# Design review: a nanobody against Aeropyrum thioredoxin

The surface covered by the starting nanobody lay around the Trp-Cys-Gly-Arg-Cys motif of Aeropyrum thioredoxin, where an exposed tryptophan sits among neighbouring loops at the head of a helix. All structures and binding effects described here were computed and would need confirming by experiment.

Target sequence: MWCSDRMGETVSGSLYQVARTLKDELLKIGDIISRRSSQILVDIDNENLPKVLSQHRVAVILFTAEWCGRCILMQDILTRIASRLFRDDIVFGRVDVDRAFSLAERYGVQHIPTTLIIVEGRVVDALVGSVSEEKLLERINRELTDIEKGGKRIAEKSK

Starting nanobody: QVQLVESGGGLVQAGDSLRLSCAASGRTFSKYAMGWFRQALGKEREFVAVIGPTGAYTYYTDSVKGRFTISRDNAKNTVYLQMNSLKPEDTAVYYCARNDPLRGRSFDSQGAYAYWGQGTQVTVSS

Here is the predicted structure of the unmutated complex.
Amino acid sequence: MWCSDRMGETVSGSLYQVARTLKDELLKIGDIISRRSSQILVDIDNENLPKVLSQHRVAVILFTAEWCGRCILMQDILTRIASRLFRDDIVFGRVDVDRAFSLAERYGVQHIPTTLIIVEGRVVDALVGSVSEEKLLERINRELTDIEKGGKRIAEKSK
Amino acid sequence: QVQLVESGGGLVQAGDSLRLSCAASGRTFSKYAMGWFRQALGKEREFVAVIGPTGAYTYYTDSVKGRFTISRDNAKNTVYLQMNSLKPEDTAVYYCARNDPLRGRSFDSQGAYAYWGQGTQVTVSS
């Protein structure tokens, strides 16, 4: 009955070699995607976090790990948003919980992926788990709108 | 091929402790997250705990937080589950699993894991 068993055994030698080669090529593609994310997303740790937060009014920070399949998807989403949203007052970053676990603890991040939106050093939103690009962008834009409203109220009072 | 072999299960009384071990074959153990799952009779296999490759990140299902501790020794290619204050509801077959990041699944889902051990029985009597 198992034609694939016999096919697998007689073809398994060449299918194994093809599968191994394809696996190697897929790993290389995954590495290329990871390098592109590194060119766009700021790698955040305990040493640079204060500077990142002081230099940007808004920080969108993904807590991630290299082995976390859902995190890889969110990293791609965040990278795409960062590539489209050209504002000097926003930084897009990531925290690797295997290397900087103390930051996850400090921000109360237990499950990964988790995306924090930080405005003027304060966490204003947390998206736990994977979310769509549309939802993440909506949440970012909501906070940008709130900043504009707050800035307008402050400016009016100072008149 | 990766082989995972659990050991350390047994029959204990409520309140007792047990330590499970999972020995992994292969040269790349330290590159993979490892998980523990359990399956009680008549129930679906459920997530218990996960540990990242470096041992820094750990996460637990709510029912075991504070009682169970996952750890690893990369020099010995072994992951552990220390189970304290055992309860009858902890009775299950416990499975060790190796995460596969290419599956794109949540680490608390069994679909995120490509390789599984045969399991070890833990029975907690009242």

Residues are numbered sequentially along each chain, not by an antibody scheme. Every substitution was in the binder, and each variant was compared with its parent, the best design up to that point.

## 1. Thr54Ser and Tyr57Phe

Under Thr54Ser and Tyr57Phe, the predicted affinity moved sharply downward, and no reliable binding pose emerged. In the parent's CDR2, Thr54 hydrogen-bonded to the backbone of target Asp98. Tyr57 lay against target Trp67, Val97, Phe101 and Ile112 and bonded to the backbone of target Gln110. Phenylalanine lacks the hydroxyl for that bond, and serine lacks threonine's methyl group. Either loss could have mattered, and the starting design remained the parent.

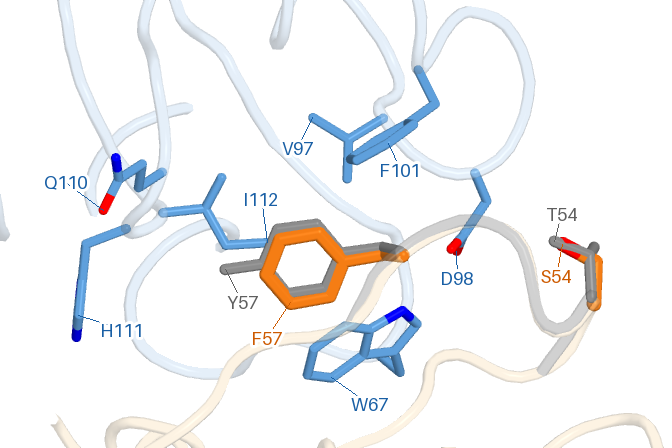
Thr54Ser and Tyr57Phe overlaid on the parent's pose near target Trp67, Asp98 and Gln110, with old side chains gray, new ones orange and target residues blue. Dashes in these pictures mark polar contacts in a single prediction; the text counts only contacts that most of the models share.

## 2. Pro53Tyr and Ala56Pro

Pro53Tyr and Ala56Pro modified CDR2, and the computed affinity fell. Pro53 had rested on target Trp67, while Ala56 only grazed target Val97, Asp98 and Phe101. The variant bound in a different pose, with Tyr53 against target Arg87 and Asp88, its backbone bonded to the latter, and Pro56 making no consistent contact. Removing one proline and adding another may have reshaped the loop enough to spoil the original fit. Neither substitution was kept.

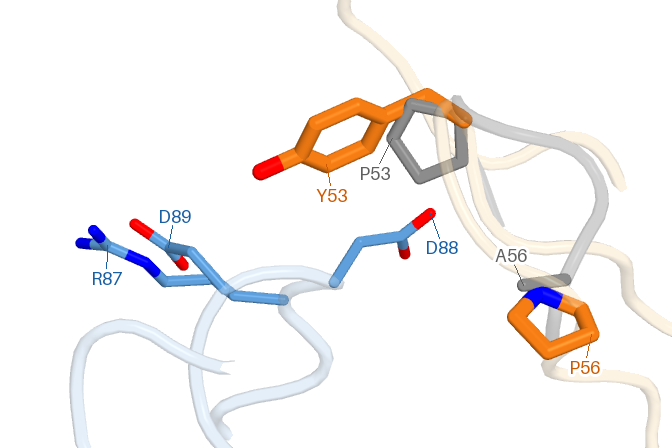
Pro53Tyr and Ala56Pro near target Arg87, Asp88 and Asp89, with the parent overlaid on the variant's pose.

## 3. Gly52Ile, Pro53Leu and Tyr57Leu

As a variant of the parent, the combination of Gly52Ile, Pro53Leu and Tyr57Leu was predicted to be a much weaker binder. It could not be placed dependably on the target and was dropped. Gly52 had skimmed target Trp67 and Asp98, where a branched side chain might not fit. The leucines replaced Pro53's rigid ring on target Trp67 and Tyr57's aromatic ring and hydroxyl, so there were several plausible causes.

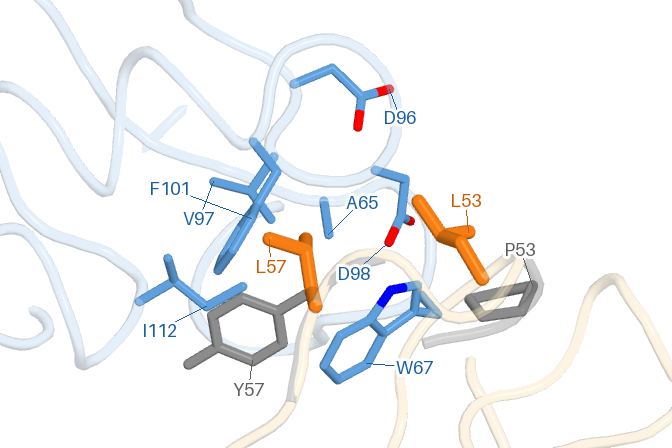
Pro53Leu and Tyr57Leu overlaid on the parent's pose near target Trp67, Val97, Phe101 and Ile112.

## 4. Pro101Gly

The Pro101Gly variant lost a great deal of predicted affinity and had no well-defined pose. Pro101, in CDR3, had leaned against target Trp67. Glycine removes that nonpolar surface and frees the backbone, and in this sequence the loop apparently had nothing to compensate. The parent stayed unchanged.

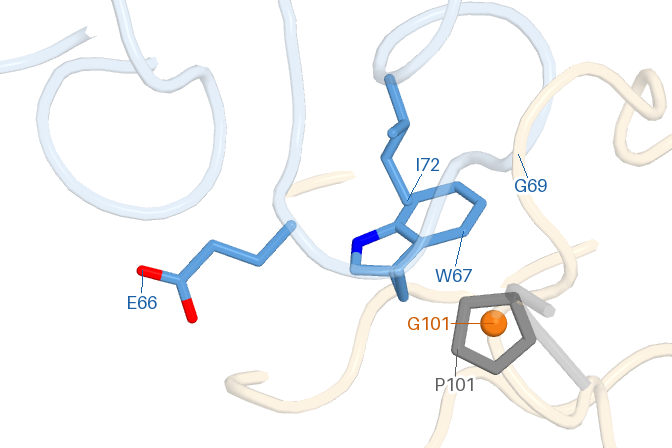
Pro101Gly overlaid on the parent's pose beside target Glu66, Trp67, Gly69 and Ile72.

## 5. Thr54Ser, Ala56Ser and Tyr57Phe

On this prediction, Thr54Ser, Ala56Ser and Tyr57Phe would make binding far weaker. This was variant 1 with a hydroxyl added at position 56, on the fringe of target Val97, Asp98 and Phe101. Again no trustworthy pose appeared, so Ser56 did not make up for altering the residues bonded to the backbones of target Asp98 and Gln110. The set was discarded.

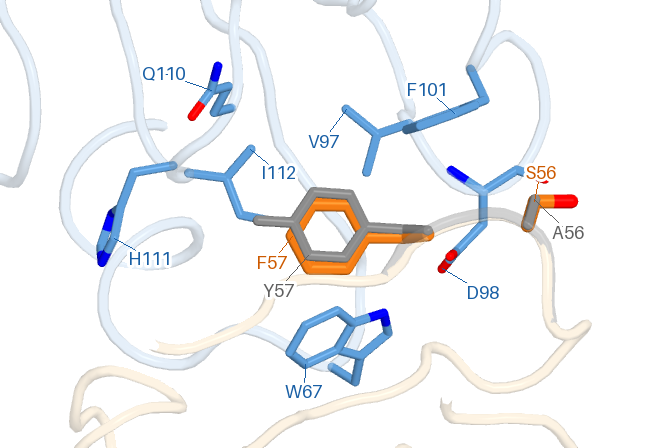
Ala56Ser and Tyr57Phe overlaid on the parent's pose near target Val97, Asp98, Phe101 and Gln110.

## 6. Phe107Pro

Phe107Pro appeared inconsequential for predicted binding. Phe107, in CDR3, had covered target Trp67, His111 and Ile112, and the smaller proline kept Trp67 and Ile112. Binder Arg105 gained a backbone-to-backbone hydrogen bond with target Arg70, and binder Asp108 bonded to target His111, while Thr54 lost its bond to target Asp98. These changes may have roughly cancelled, and an aromatic ring did not seem essential here. With no clear gain, the parent kept Phe107.

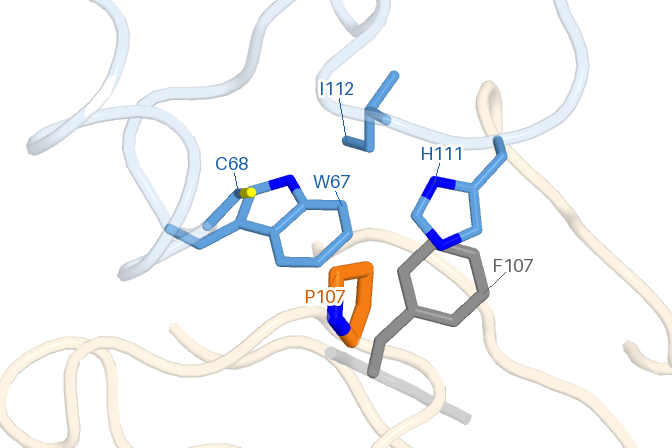
Phe107Pro beside target Trp67, Cys68, His111 and Ile112.

## 7. Thr54Ser

Under Thr54Ser alone, the modelled affinity moved downward. Serine retained a hydroxyl but only brushed target Asp98, without the bond to its backbone. Threonine's methyl group probably helped aim the hydroxyl, and Thr54 was retained. The decline was milder than in variant 1, which suggests that Tyr57Phe had added harm of its own there.

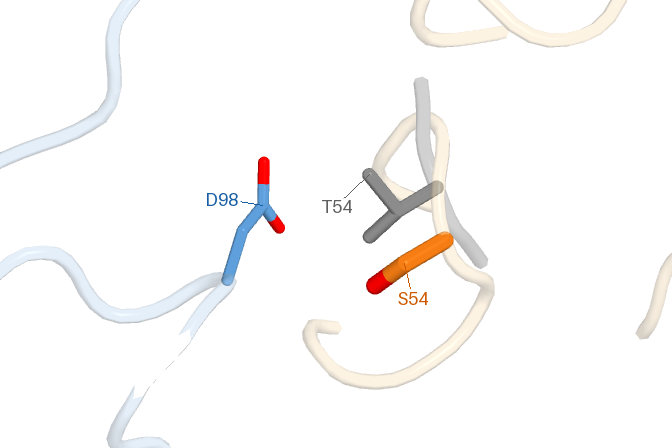
Thr54Ser beside target Asp98.

## 8. Gly52Met, Pro53Ser and Tyr57Trp

With Gly52Met, Pro53Ser and Tyr57Trp in the binder, its predicted affinity fell steeply. No convincing pose remained, and the variant was set aside. Methionine added bulk close to target Trp67 and Asp98, serine removed the proline ring from Trp67, and tryptophan could not offer tyrosine's hydroxyl to the backbone of target Gln110. As in variant 3, the blame could not be divided, but this stretch of CDR2 seemed closely fitted to the target.

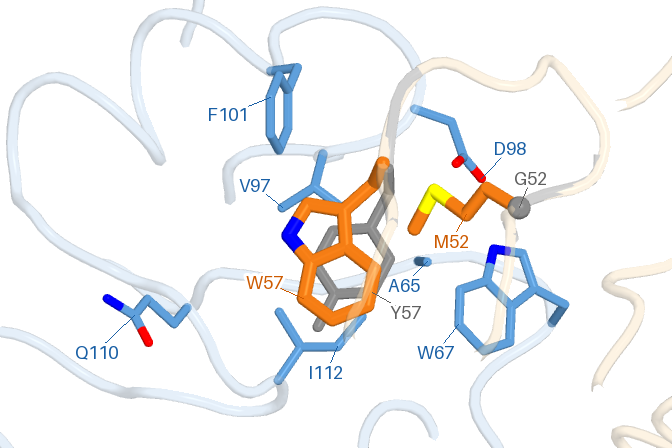
Gly52Met and Tyr57Trp overlaid on the parent's pose near target Trp67, Asp98, Phe101 and Gln110.

## 9. Pro101Gly and Leu102Tyr

Relative to the parent, the Pro101Gly and Leu102Tyr variant was computed to be a much stronger binder, and it became the new parent. Its direct contacts did not explain this. Gly101 only grazed target Trp67 and Gly69, and Tyr102 exchanged leucine's faint contact with target Leu27 for an equally faint one with Gly69.

The gains came further along CDR3. Binder Arg103 now lay on target Leu73 and formed a salt bridge with target Asp76, and binder Gly104 made a backbone-to-backbone bond with target Gly69, although Phe107 lost its packing against target His111. Since Pro101Gly alone had fared badly, Tyr102 made the difference in the glycine background, perhaps by settling the more flexible loop against the target's helix. Leu102Tyr was never tested alone, so the value of the glycine remained unknown.

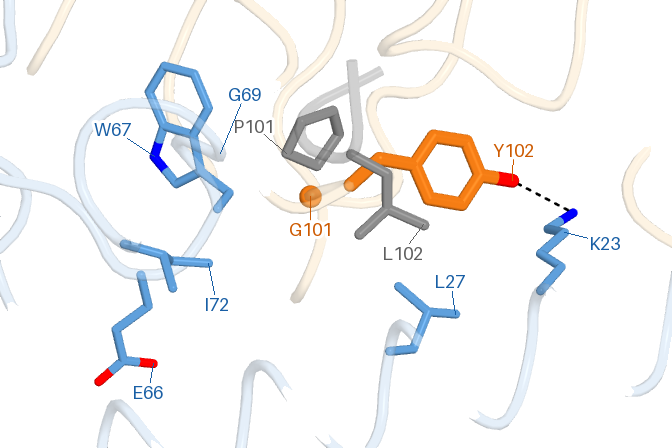
Pro101Gly and Leu102Tyr near target Lys23, Leu27, Trp67, Gly69 and Ile72.

## 10. Ala33Pro and Tyr59Asn

The Ala33Pro and Tyr59Asn variant lost much of its computed affinity and could not be positioned reliably. Ala33, in CDR1, had touched target Trp67, and Tyr59, in CDR2, had lain across target Gln110 and His111. Proline could have distorted the backbone beside the tryptophan, while asparagine offers far less packing surface than tyrosine. Neither was carried forward.

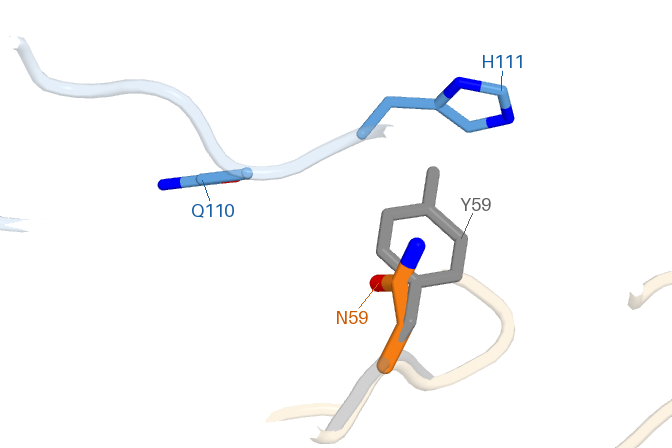
Tyr59Asn overlaid on the parent's pose beside target Gln110 and His111.

## 11. Ala56Lys and Tyr102Trp

On this prediction, Ala56Lys and Tyr102Trp would make binding much weaker, leaving no credible pose. In this parent, Ala56 rested on target Phe101, a nonpolar contact that may not suit a long, charged lysine. Tyr102 made only a glancing contact with target Gly69, but a larger ring might have upset the arrangement of CDR3. The two effects were not separated, and the parent stood.

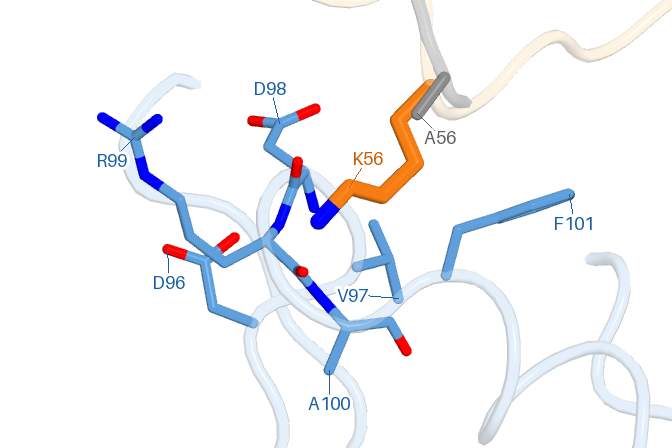
Ala56Lys overlaid on the parent's pose near target Asp96, Val97, Asp98, Arg99 and Phe101.

## 12. Arg105Glu

Arg105Glu appeared beneficial to predicted binding and was adopted into the parent. Both residues made the same backbone-to-backbone hydrogen bond with target Arg70, so the contacts did not account for the gain. One reasonable inference is that removing a positive charge from CDR3 relieved repulsion near the target's arginine. No new salt bridge was seen.

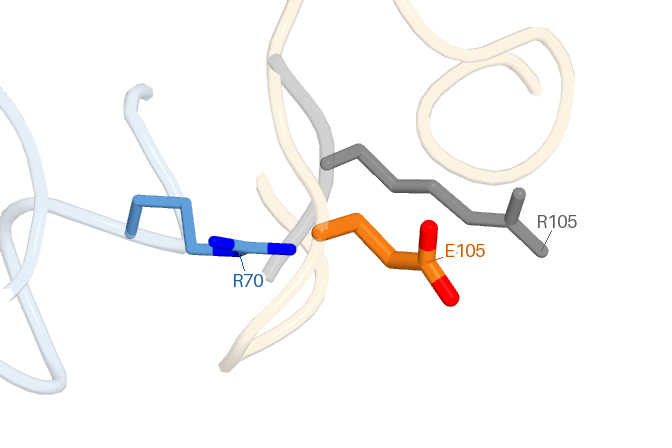
Arg105Glu beside target Arg70.

## 13. Ala33Trp and Val50Met

Under Ala33Trp and Val50Met, the expected affinity moved far downward, and the model found no dependable pose. Ala33 in CDR1 and Val50 in CDR2 both sat directly against target Trp67. Enlarging them together probably filled the space that the target's indole ring had occupied. The parent kept both small residues.

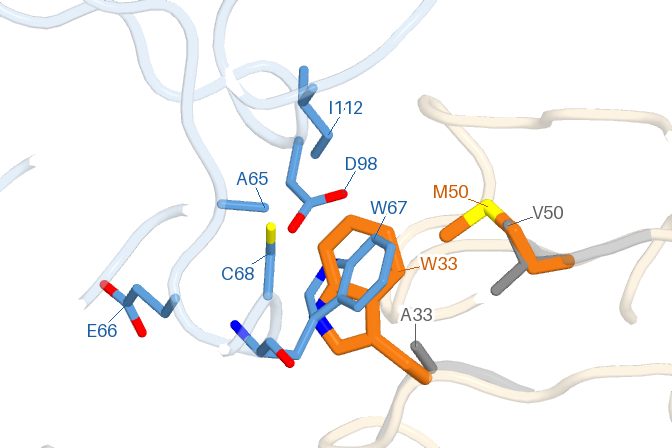
Ala33Trp and Val50Met overlaid on the parent's pose near target Trp67, Cys68 and Ile112.

## 14. Asp100Glu, Phe107Leu and Tyr115Phe

Asp100Glu, Phe107Leu and Tyr115Phe altered CDR3, and the predicted affinity fell heavily. The variant had no secure pose and was dropped. In this parent, Phe107 covered target Trp67, His111 and Ile112, Asp100 just reached target Leu27, and Tyr115 had no lasting target contact. Because proline had been tolerated at 107, losing the aromatic ring was not a sufficient explanation. Asp100 or Tyr115 may have supported the loop's shape, but the contacts left the cause unresolved.

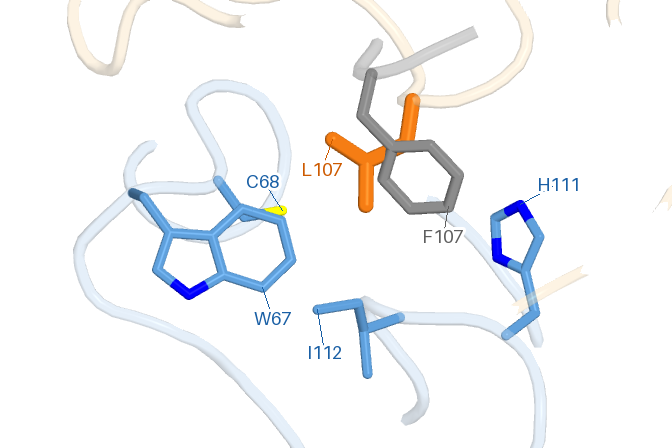
Phe107Leu beside target Trp67, Cys68, His111 and Ile112.

## 15. Arg103Tyr, Glu105Met and Phe107Ile

As a variant of the parent, the combination of Arg103Tyr, Glu105Met and Phe107Ile was predicted to be a stronger binder, and all were kept. Arg103 had by then lain along target Ile33, Ile72 and Leu73 while pairing with Asp76. Tyr103 gave up the salt bridge, held the nonpolar contacts and extended them to target Leu26, Ile29 and Gly30. A broad ring plausibly suited this hydrophobic patch between helices.

Met105 preserved the backbone bond with target Arg70, suggesting that a negative charge was not required there. Ile107 kept phenylalanine's partners and added target Cys68. Elsewhere, framework Lys65 gained a hydrogen bond to target Gln110, and CDR3 Asn99 came against target Trp67. No single substitution could be credited with the improvement.

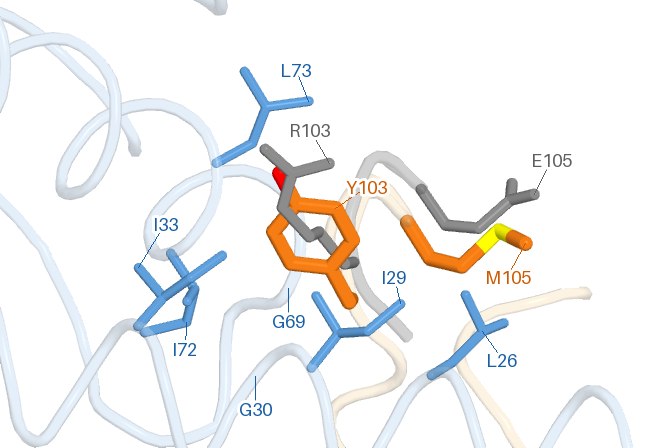
Arg103Tyr and Glu105Met near target Leu26, Ile29, Gly30, Ile33, Gly69, Ile72 and Leu73.

## The resulting design and what the target favors

Variant 15 was the best design overall, with a confidently modelled interface and far better predicted binding than the start. It carried Pro101Gly, Leu102Tyr, Arg103Tyr, Arg105Met and Phe107Ile, all in CDR3.

Final nanobody: QVQLVESGGGLVQAGDSLRLSCAASGRTFSKYAMGWFRQALGKEREFVAVIGPTGAYTYYTDSVKGRFTISRDNAKNTVYLQMNSLKPEDTAVYYCARNDGYYGMSIDSQGAYAYWGQGTQVTVSS

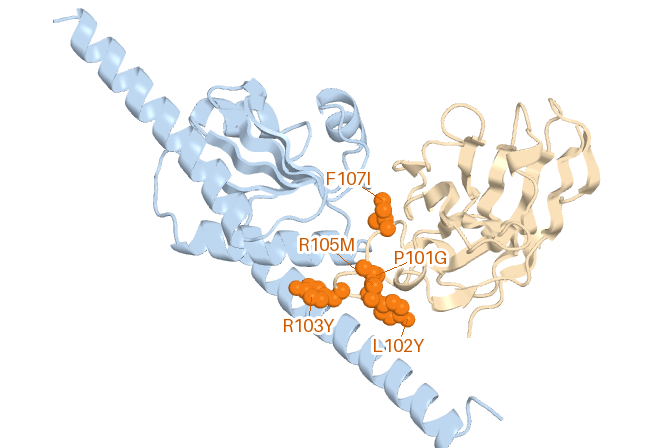
The whole final complex, with the target pale blue, the binder pale orange and the side chains that differ from the start as orange spheres.

The predictions favored a close enclosure of target Trp67, formed by compact binder residues at 33, 50 and 53 together with Tyr57, Asn99 and a nonpolar residue at 107. They favored keeping the hydroxyls of Thr54 and Tyr57 for the backbones of target Asp98 and Gln110, a small Ala56 against target Phe101, and Tyr59 across target Gln110 and His111.

In CDR3, they favored tyrosines facing the target's helices, with Tyr102 finally resting on Lys23, Leu26 and Leu27 and Tyr103 covering the adjoining hydrophobic patch. The backbone at binder positions 104 and 105 held target Gly69 and Arg70, aided by a hydrogen bond from Ser106 to Arg70.

The predictions argued against a positive charge at 105, glycine at 101 without Tyr102, and serine at 54. They also discouraged added bulk at 33, 50 and 52 and replacing Pro53 or Tyr57, although that evidence came only from combined substitutions.